# Redesigning an antibody Fv against a Microvirus nonstructural protein

The target is a nonstructural protein from Microvirus sp.

Target sequence: MKLKLFVVYDAKTESYGVPFFRDFTANAIREWAEVASNKSDKQNQIAKFPADFNLFEIGSFEQATGSLEIYEAKYSLGLASEHVKQDLVPQN

Starting Fv, with heavy (HC) and light (LC) chains each numbered sequentially: VH: EVQLVESGGGLVQPGGSLRLSCAASGFTFFIYAMNWVRQAPGKGLEWVANIDGLQDTTYYVDSVRGRFTISRDNAKNSLYLQMNSLRAEDTAVYYCARGPIDMLPSDSNPFYYWGQGTLVTVSS VL: DIQMTQSPSTLSASVGDRVTITCRASQSISNNLAWYQQKPRKAPKLLIYKASTLESGVPSRFSGSGSGTEFTLTISSLQPDDFATYYCQQDYSYPFTFGGGTKVEIK

In silico complex, binder last:
Amino acid sequence: MKLKLFVVYDAKTESYGVPFFRDFTANAIREWAEVASNKSDKQNQIAKFPADFNLFEIGSFEQATGSLEIYEAKYSLGLASEHVKQDLVPQN
Amino acid sequence: EVQLVESGGGLVQPGGSLRLSCAASGFTFFIYAMNWVRQAPGKGLEWVANIDGLQDTTYYVDSVRGRFTISRDNAKNSLYLQMNSLRAEDTAVYYCARGPIDMLPSDSNPFYYWGQGTLVTVSS
Amino acid sequence: DIQMTQSPSTLSASVGDRVTITCRASQSISNNLAWYQQKPRKAPKLLIYKASTLESGVPSRFSGSGSGTEFTLTISSLQPDDFATYYCQQDYSYPFTFGGGTKVEIK
């Protein structure tokens, strides 16, 4: 089974959060959209400043072999602002 | 509207077991580190355990290591504390507390929100 | 483990007084210090984190200062709502540890 490896980049601090694994890239994207859209939580800096944070896929881990592969370039899955769920209330 | 509601406290004999739950609502649960903090009657605060939301990495205070297990179910927005081999000194109010966002780089670990606590009494 | 020592353990004050509570760490913790307020039979409430950053909704009469091993919480003009117990907490390294508390009582 091959797990995908992700990080979040914070452009304001110019640093990355702790890497995490998911079974599928689609699951990480769904979670990212949920995080980006919850503006009612005042401590959710990602939803508060969604243009400052980028989700990257950076590699994969093969459980059958123990092989960890890191991509030569981080693959952007988009800024949080690109994943904000739309409703009738204006955003941005 | 962040809400944290603890349950599962009660009276138990030394050597017994108890499972605490914390139901979370009003926020995206899985991105936050979660903690248990306890307070013995008439005493100060003691941090007990931490679990991150992304990889379920756990940390414990030494006095509970090997006896207590922190866990979470992100699908149910729930935090748990399994307490085994309970001792009289584990008698306390147990609070569920929300830490920082795990996805972000963090240089601090304050407890932003707290539940109202659940009382655990370990007495023969 | 990093030991956190608070002083005083109890403080009597009048409304309008300037109140200062100190917290000492057994080793340097940079600015990794938080302050909490707790009223009887209530959960603690975060006041200050990173030694001096005021949490949203906390009155500006509260301030924090210090770094390294010495930290202070100051209430510039004590109000009736401020009679409570205050705890410092280091979040520099596991296990996170709290001071013993300072009870602020009406004089």
């Amino acid at each position: 089974m091959k797990l995908k490896l992700f990080v979040v980049y914070d452009a304001k601090t110019e640093s990355y959060g702790v890497p995490f694994f998911r079974d599928f890239t689609a699951n990480a994207i769904r979670e990212w959209a949920e995080v980006a859209s919850n503006k009612s939580d005042k401590q959710n800096q990602i939803a508060k400043f969604p243009a400052d944070f980028n989700l990257f896929e950076i590699g994969s881990f093969e459980q059958a072999t123990g092989s960890l592969e890191i991509y030569e370039a981080k693959y952007s899955l988009g800024l949080a602002s690109e994943h904000v769920k739309q409703d009738l209330v204006p955003q941005n | 509207e962040v809400q944290l509601v603890e349950s599962g406290g009660g009276l138990v004999q030394p050597g017994g077991s108890l499972r605490l739950s914390c139901a979370a609502s009003g926020f995206t649960f899985f991105i936050y580190a979660m903690n248990w903090v306890r307070q013995a009657p008439g005493k100060g605060l003691e941090w007990v355990a931490n679990i991150d939301g992304l990889q379920d990495t756990t940390y414990y205070v030494d006095s509970v290591r090997g006896r207590f297990t922190i866990s979470r179910d992100n699908a149910k927005n729930s935090l748990y504390l399994q307490m085994n081999s309970l001792r009289a000194e584990d008698t306390a109010v147990y609070y569920c507390a929300r830490g920082p966002i795990d996805m972000l780089p963090s240089d601090s670990n304050p407890f932003y929100y707290w539940g109202q606590g659940t009382l655990v009494t370990v007495s023969s | 483990d990093i030991q956190m020592t608070q002083s005083p353990s109890t403080l009597s004050a009048s409304v309008g007084d300037r109140v200062t509570i100190t917290c000492r760490a057994s080793q340097s913790i940079s600015n990794n210090l938080a302050w909490y307020q707790q009223k009887p039979r209530k959960a603690p409430k975060l006041l200050i984190y990173k030694a001096s950053t005021l949490e949203s909704g906390v009155p500006s009469r509260f301030s924090g200062s210090g770094s390294g091993t010495e930290f202070t919480l100051t209430i510039s003009s004590l109000q009736p709502d401020d009679f409570a117990t205050y705890y410092c907490q280091q979040d520099y390294s596991y296990p996170f540890t709290f001071g013993g508390g300072t009870k602020v009582e009406i004089k």

All structures and binding outcomes here come from computation, not experiment.

## Trial 1

The changes are HC phenylalanine 27 to leucine, phenylalanine 30 to tyrosine and isoleucine 101 to glycine. In CDR-H1, Phe27 rests on target Asp41 and Phe30 on Glu31 and Val35; in CDR-H3, Ile101 meets target Asn44. Predicted affinity decreases sharply, so the starting design remains the baseline. No reliable pose emerges, leaving the cause unclear.

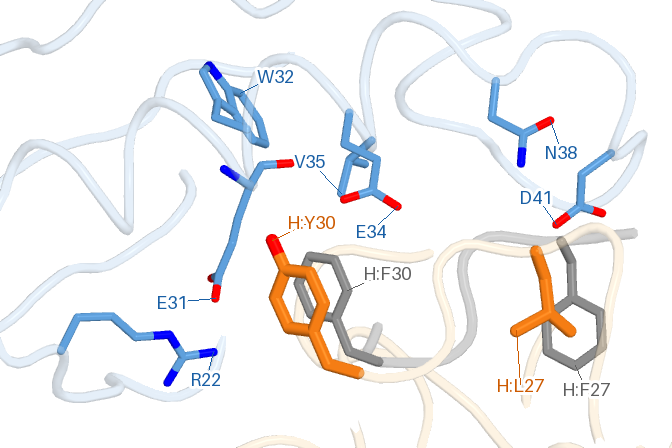
HC Phe27 to leucine and Phe30 to tyrosine, overlaid on the starting pose near target Glu31, Val35 and Asp41 (old side chains gray, new orange, target blue). Here and below, any dashes link polar atoms that lie close in one sampled model; a bond that most other predictions lack is treated as absent in the text.

## Trial 2

In CDR-H3, HC aspartate 102 goes to glutamate and leucine 104 to isoleucine. Asp102 grazes target Val18, while Leu104 sits against Ile46 and Phe53. Predicted affinity increases, and both changes enter the baseline. HC Ile104 adds target Gln45 to its contacts and HC Met103 gains Phe20, suggesting a snugger fit in this largely hydrophobic patch. HC Glu102 still only grazes Val18.

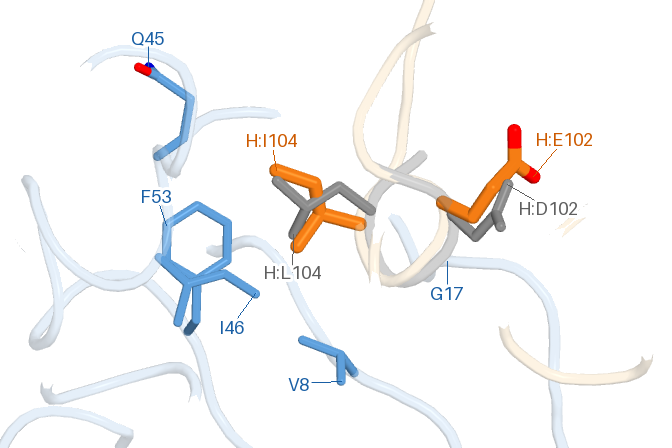
HC Leu104 to isoleucine and Asp102 to glutamate, with target Gln45, Ile46 and Phe53.

## Trial 3

HC tyrosine 32 to leucine is paired with isoleucine 104 to tryptophan. Tyr32 hydrogen-bonds to target Asp41 and the Asn44 backbone; Ile104 contacts target Gln45, Ile46 and Phe53. A large decrease in predicted affinity follows. The variant cannot be placed with confidence, though the lost hydroxyl or the bulky indole could be responsible.

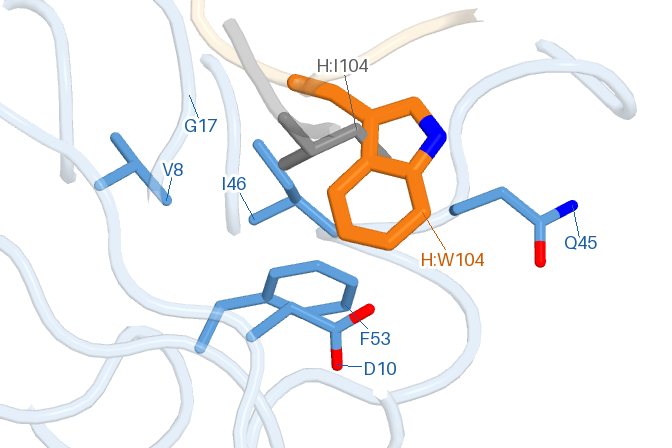
HC Ile104 to tryptophan, with target Val8, Ile46 and Phe53.

## Trial 4

This trial takes HC threonine 28 to leucine and isoleucine 101 to methionine. Thr28 hydrogen-bonds to target Asn38, and Ile101 touches Asn44. The pair increases predicted affinity and is carried forward. HC Leu28 lies along target Glu34, Val35 and Asn38, and HC Met101 extends to Ile46. Broader nonpolar contact probably outweighs the lost hydrogen bonds from Thr28 and from HC Tyr32 to the target Asn44 backbone.

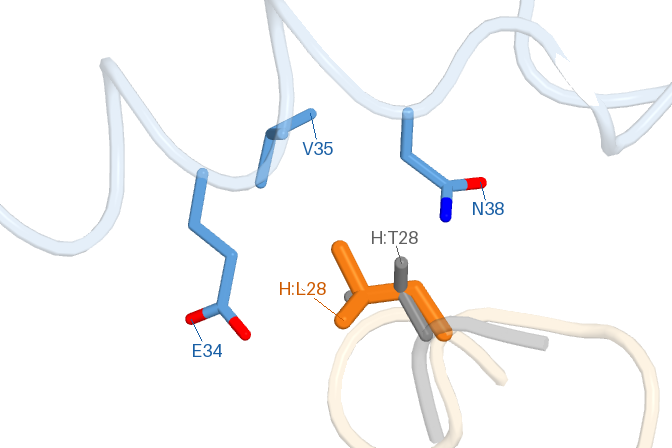
HC Thr28 to leucine, with target Glu34, Val35 and Asn38.

## Trial 5

HC phenylalanine 30 goes to tyrosine and tyrosine 32 to leucine. Phe30 covers target Glu31 and Val35, while Tyr32 hydrogen-bonds to Asp41 and leans on Gln43. Predicted affinity decreases, and the baseline stands. HC Tyr30 gains a hydrogen bond to target Glu34, but HC Leu32 makes no lasting contact and HC Met103 loses Val35 and Ile46. The new bond apparently cannot offset these losses.

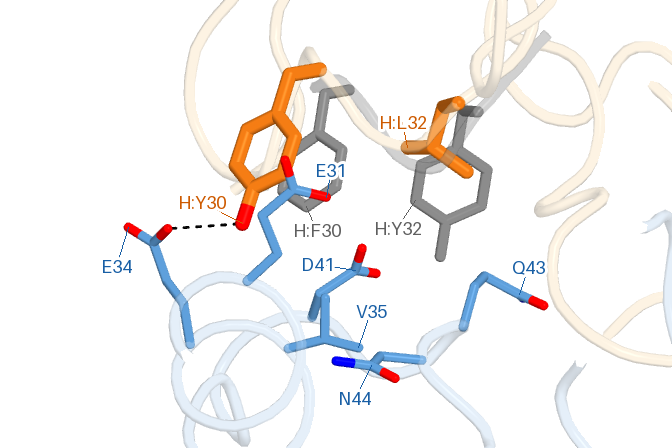
HC Phe30 to tyrosine and Tyr32 to leucine, with target Glu34, Asp41 and Gln43.

## Trial 6

The changes are HC phenylalanine 30 to arginine, arginine 98 to asparagine and proline 105 to tryptophan. Phe30 contacts target Glu31 and Val35, Arg98 forms a salt bridge with Asp41, and Pro105 nestles against Asp10, Ser15, Tyr16 and Gly17. Here predicted affinity decreases steeply. HC Arg30 pairs with target Glu31 and Glu34, but HC Asn98 loses contact and HC Trp105 only skims the surface. The new salt bridges seem a poor trade for these anchors.

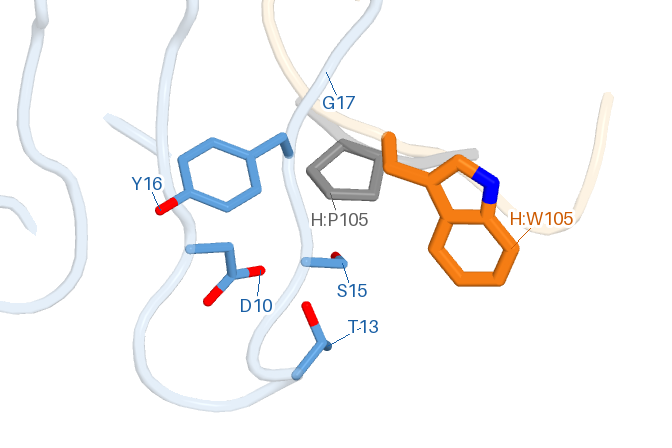
HC Pro105 to tryptophan, with target Asp10, Ser15, Tyr16 and Gly17.

## Trial 7

HC isoleucine 31 to tyrosine and proline 110 to glutamate accompany LC asparagine 31 to serine. Ile31 brushes target Val35 and Asn44; the other two have no stable contact. Predicted affinity increases, making this the baseline. The pose shifts, and HC Tyr31 packs against target Phe20 and hydrogen-bonds to Glu31, suiting a mixed aromatic and acidic site. HC Glu110 only grazes target Gln43 and LC Ser31 stays clear, so the tyrosine is the likeliest contributor, though it is not tested alone.

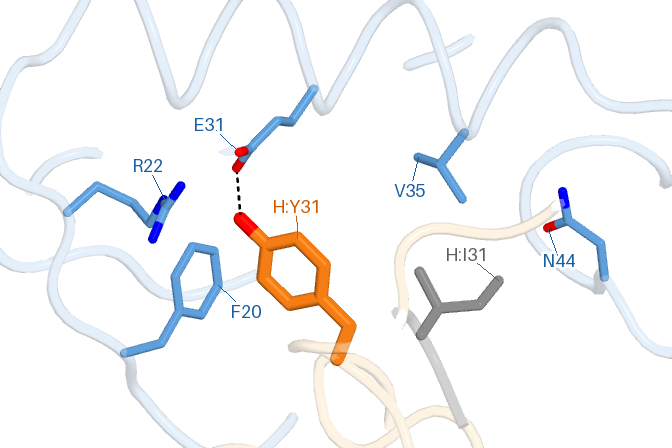
HC Ile31 to tyrosine, with target Phe20, Glu31 and Val35.

## Trial 8

HC leucine 28 goes to asparagine and methionine 103 to tyrosine. Leu28 now contacts target Glu31 and Glu34, while Met103 reaches among Val8, Phe20, Trp32 and Ile46. The result is a large decrease in predicted affinity. HC Asn28 meets target Val35, HC Tyr103 keeps only Phe20, and HC Tyr31 loses Phe20 and Glu31. A rigid ring probably fits the hydrophobic pocket less well than flexible methionine.

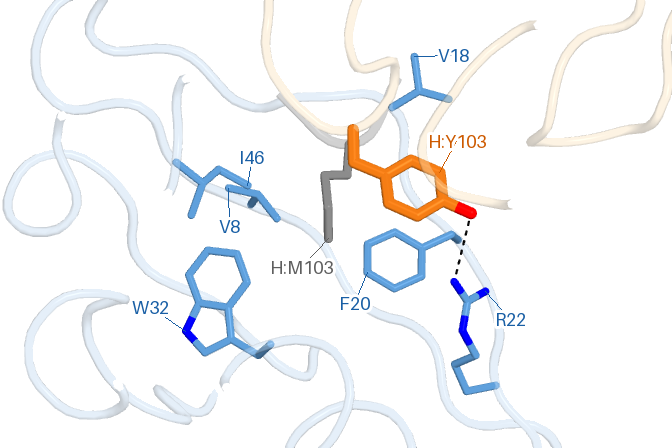
HC Met103 to tyrosine, with target Val8, Phe20, Trp32 and Ile46.

## Trial 9

HC methionine 101 to phenylalanine comes with tyrosine 113 to arginine. Met101 lies on target Val35 and Ile46, and Tyr113 hydrogen-bonds to the Lys42 backbone. Predicted affinity decreases markedly. HC Phe101 adds target Asn44, but HC Arg113 loses contact and the pose shifts. The ring may crowd its site, or arginine may be unwelcome near target Lys42.

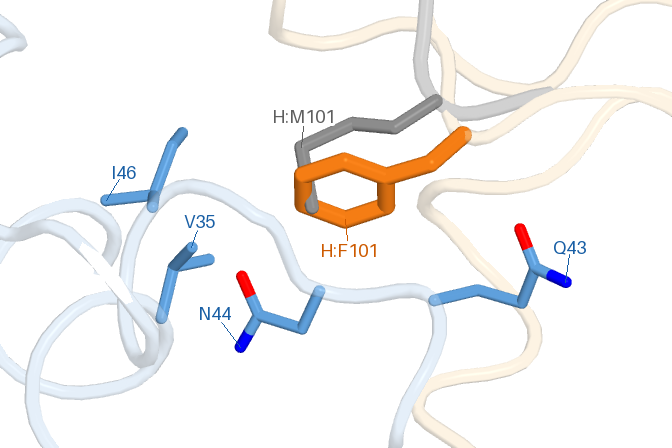
HC Met101 to phenylalanine, with target Val35, Asn44 and Ile46.

## Trial 10

Next, HC phenylalanine 27 goes to serine and proline 105 to glycine. Phe27 lightly touches target Asn38 and Asp41; Pro105 fits against Asp10 and Ser15 through Gly17. The pair greatly decreases predicted affinity. HC Ser27 and Gly105 make only glancing contact. Glycine gives up proline's packing and rigidity, while serine may leave CDR-H1 poorly supported.

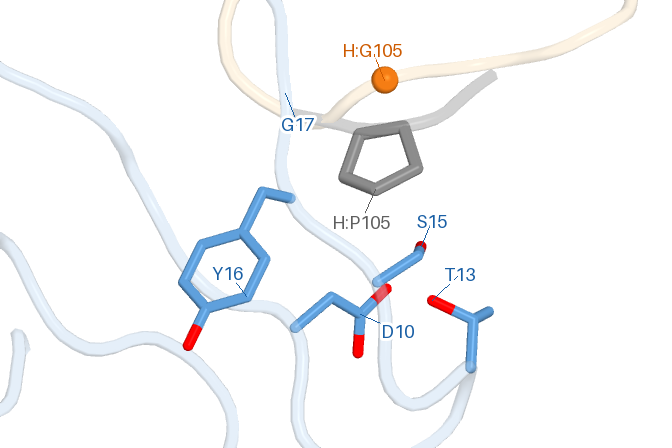
HC Pro105 to glycine, with target Asp10, Ser15, Tyr16 and Gly17.

## Trial 11

The changes are HC glutamate 102 to tryptophan and proline 105 to asparagine. Glu102 shares a backbone hydrogen bond with target Val18, and Pro105 contacts Asp10 and Ser15 through Gly17. Predicted affinity is essentially unchanged, and the baseline stays. HC Trp102 covers target Val18 and Phe20, while HC Asn105 hydrogen-bonds to Ser15 and the Tyr16 backbone. These gains plausibly balance the lost contacts, including those of HC Tyr31 with target Phe20 and Glu31.

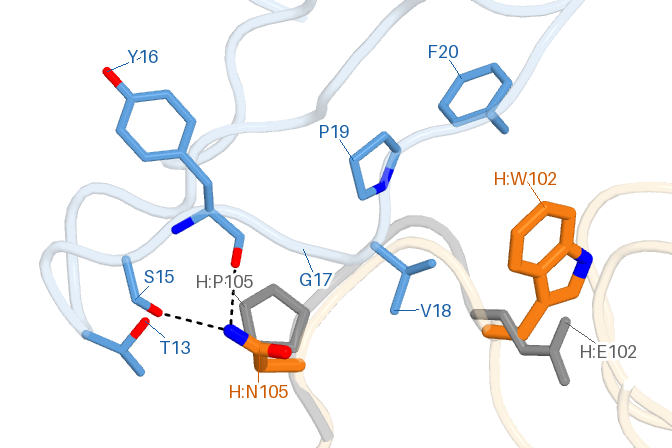
HC Glu102 to tryptophan and Pro105 to asparagine, with target Ser15, Tyr16, Val18 and Phe20.

## Trial 12

HC arginine 98 goes to histidine and methionine 101 to glycine. Arg98 pairs with target Asp41, and Met101 contacts Val35 and Ile46. Predicted affinity decreases by a wide margin. Neither replacement holds onto the target, and the pose moves. Histidine likely lacks the reach and charge for the salt bridge, and glycine offers no side chain to pack.

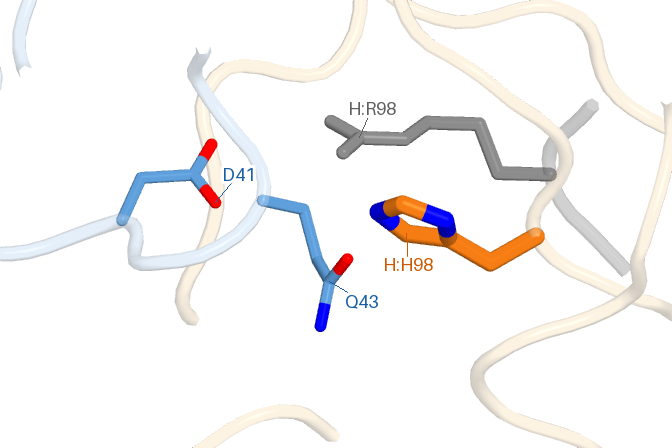
HC Arg98 to histidine, with target Asp41 and Gln43.

## Trial 13

HC phenylalanine 27 to leucine joins tyrosine 112 to leucine. Phe27 brushes target Asn38 and Asp41, and Tyr112 rests on Lys42 and Gln43. There is a steep decrease in predicted affinity. HC Leu112 keeps the same partners and HC Leu27 still brushes Asp41, so direct contacts explain little. Nearby, HC Val2 and Gly26 lose target Asp41 and Asn38, hinting at an effect on loop shape.

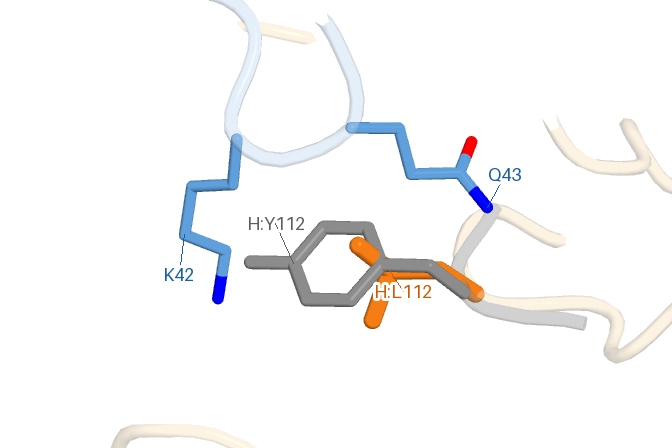
HC Tyr112 to leucine, with target Lys42 and Gln43.

## Trial 14

HC leucine 54, in CDR-H2, goes to tyrosine, and arginine 98 goes to isoleucine. Leu54 sits on target Val18 and Phe20; Arg98 supplies the salt bridge to Asp41. Predicted affinity decreases drastically. With no trustworthy pose, the cause is uncertain, though isoleucine cannot pair with an acid.

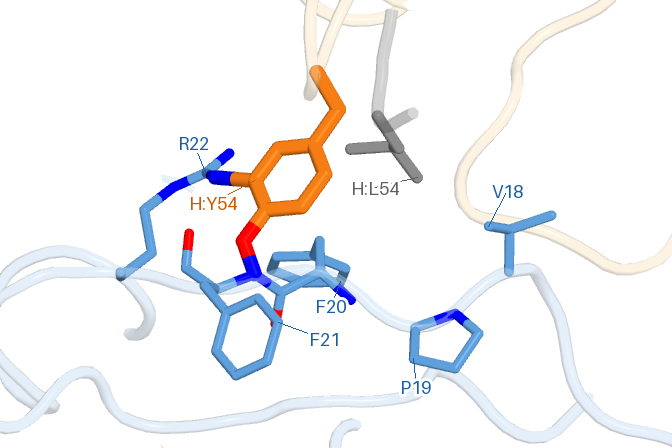
HC Leu54 to tyrosine, with target Val18, Phe20 and Arg22.

## Trial 15

This trial takes HC leucine 28 to proline and glutamate 110 to phenylalanine. Leu28 lies against target Glu31 and Glu34, while Glu110 grazes Gln43. Together they sharply decrease predicted affinity. HC Phe110 gains packing and a backbone hydrogen bond with target Gln43, and HC Pro28 meets Val35. However, HC Tyr31 loses Phe20 and its bond to Glu31, perhaps because proline reshapes CDR-H1.

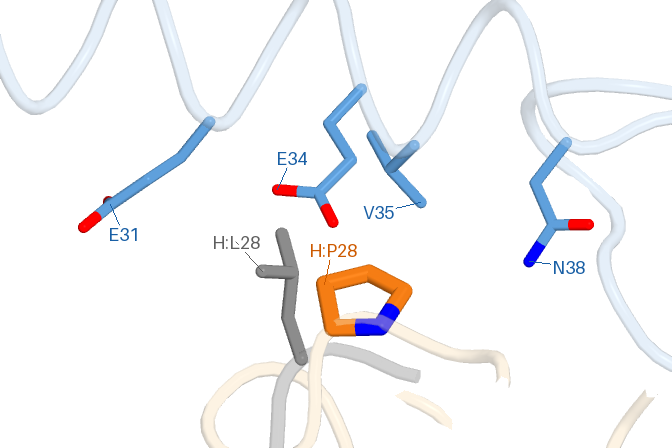
HC Leu28 to proline, with target Glu31, Glu34 and Val35.

## Trial 16

HC phenylalanine 30 goes to leucine and glutamate 110 to histidine. Phe30 now only skims target Phe21 and Arg22, and Glu110 skims Gln43. Predicted affinity increases, and both changes are kept. HC His110 hydrogen-bonds to target Gln43, a plausible source of the gain, while HC Leu30 remains peripheral beside Arg22.

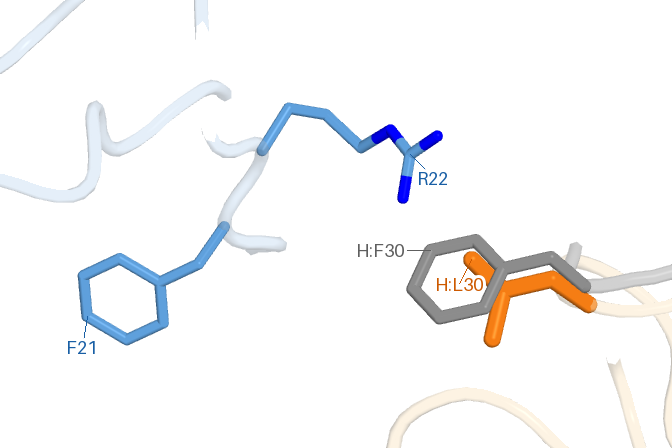
HC Phe30 to leucine, with target Phe21 and Arg22.

## The resulting design

The trial 16 variant is the best overall, with a confidently modelled interface and a large increase in predicted affinity over the start. It carries HC Leu28, Leu30, Tyr31, Met101, Glu102, Ile104 and His110, plus LC Ser31.

Final sequence: VH: EVQLVESGGGLVQPGGSLRLSCAASGFLFLYYAMNWVRQAPGKGLEWVANIDGLQDTTYYVDSVRGRFTISRDNAKNSLYLQMNSLRAEDTAVYYCARGPMEMIPSDSNHFYYWGQGTLVTVSS VL: DIQMTQSPSTLSASVGDRVTITCRASQSISSNLAWYQQKPRKAPKLLIYKASTLESGVPSRFSGSGSGTEFTLTISSLQPDDFATYYCQQDYSYPFTFGGGTKVEIK

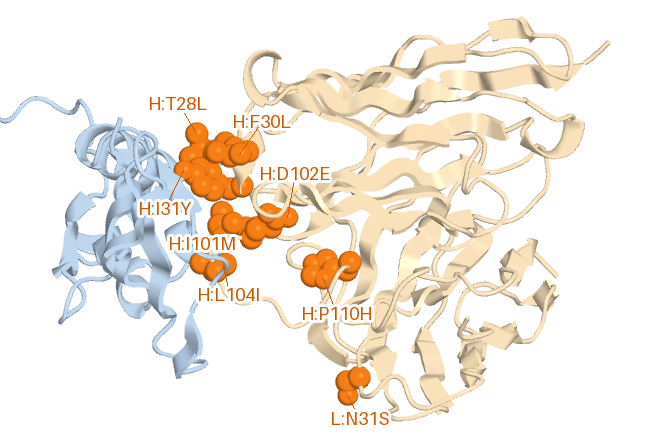
The whole final complex, with the target pale blue, the binder pale orange and side chains that differ from the start as orange spheres.

## What this target wants

The predictions favor aliphatic or flexible hydrophobic side chains at HC 101, 103 and 104, against target Val8, Phe20, Trp32, Ile46 and Phe53. Beside them, they favor tyrosine at HC 31 to span target Phe20 and Glu31, and leucines at HC 28 and 54. At HC 105, proline suits the surface around target Ser15, although asparagine is tolerated alongside HC Trp102.

The polar edge favors HC Arg98 against target Asp41, with hydrogen bonds from HC His110 and LC Glu55 to target Gln43. HC Tyr112 and Tyr113 cover target Lys42 and Gln43.

Because changes come in groups, the cautions are inferences. The predictions disfavor aromatic rings at HC 101, 103 and 104, glycine at HC 101 or 105, and replacing HC Arg98, Phe27 or Tyr32. A new hydrogen bond or salt bridge is not expected to help if it costs established packing.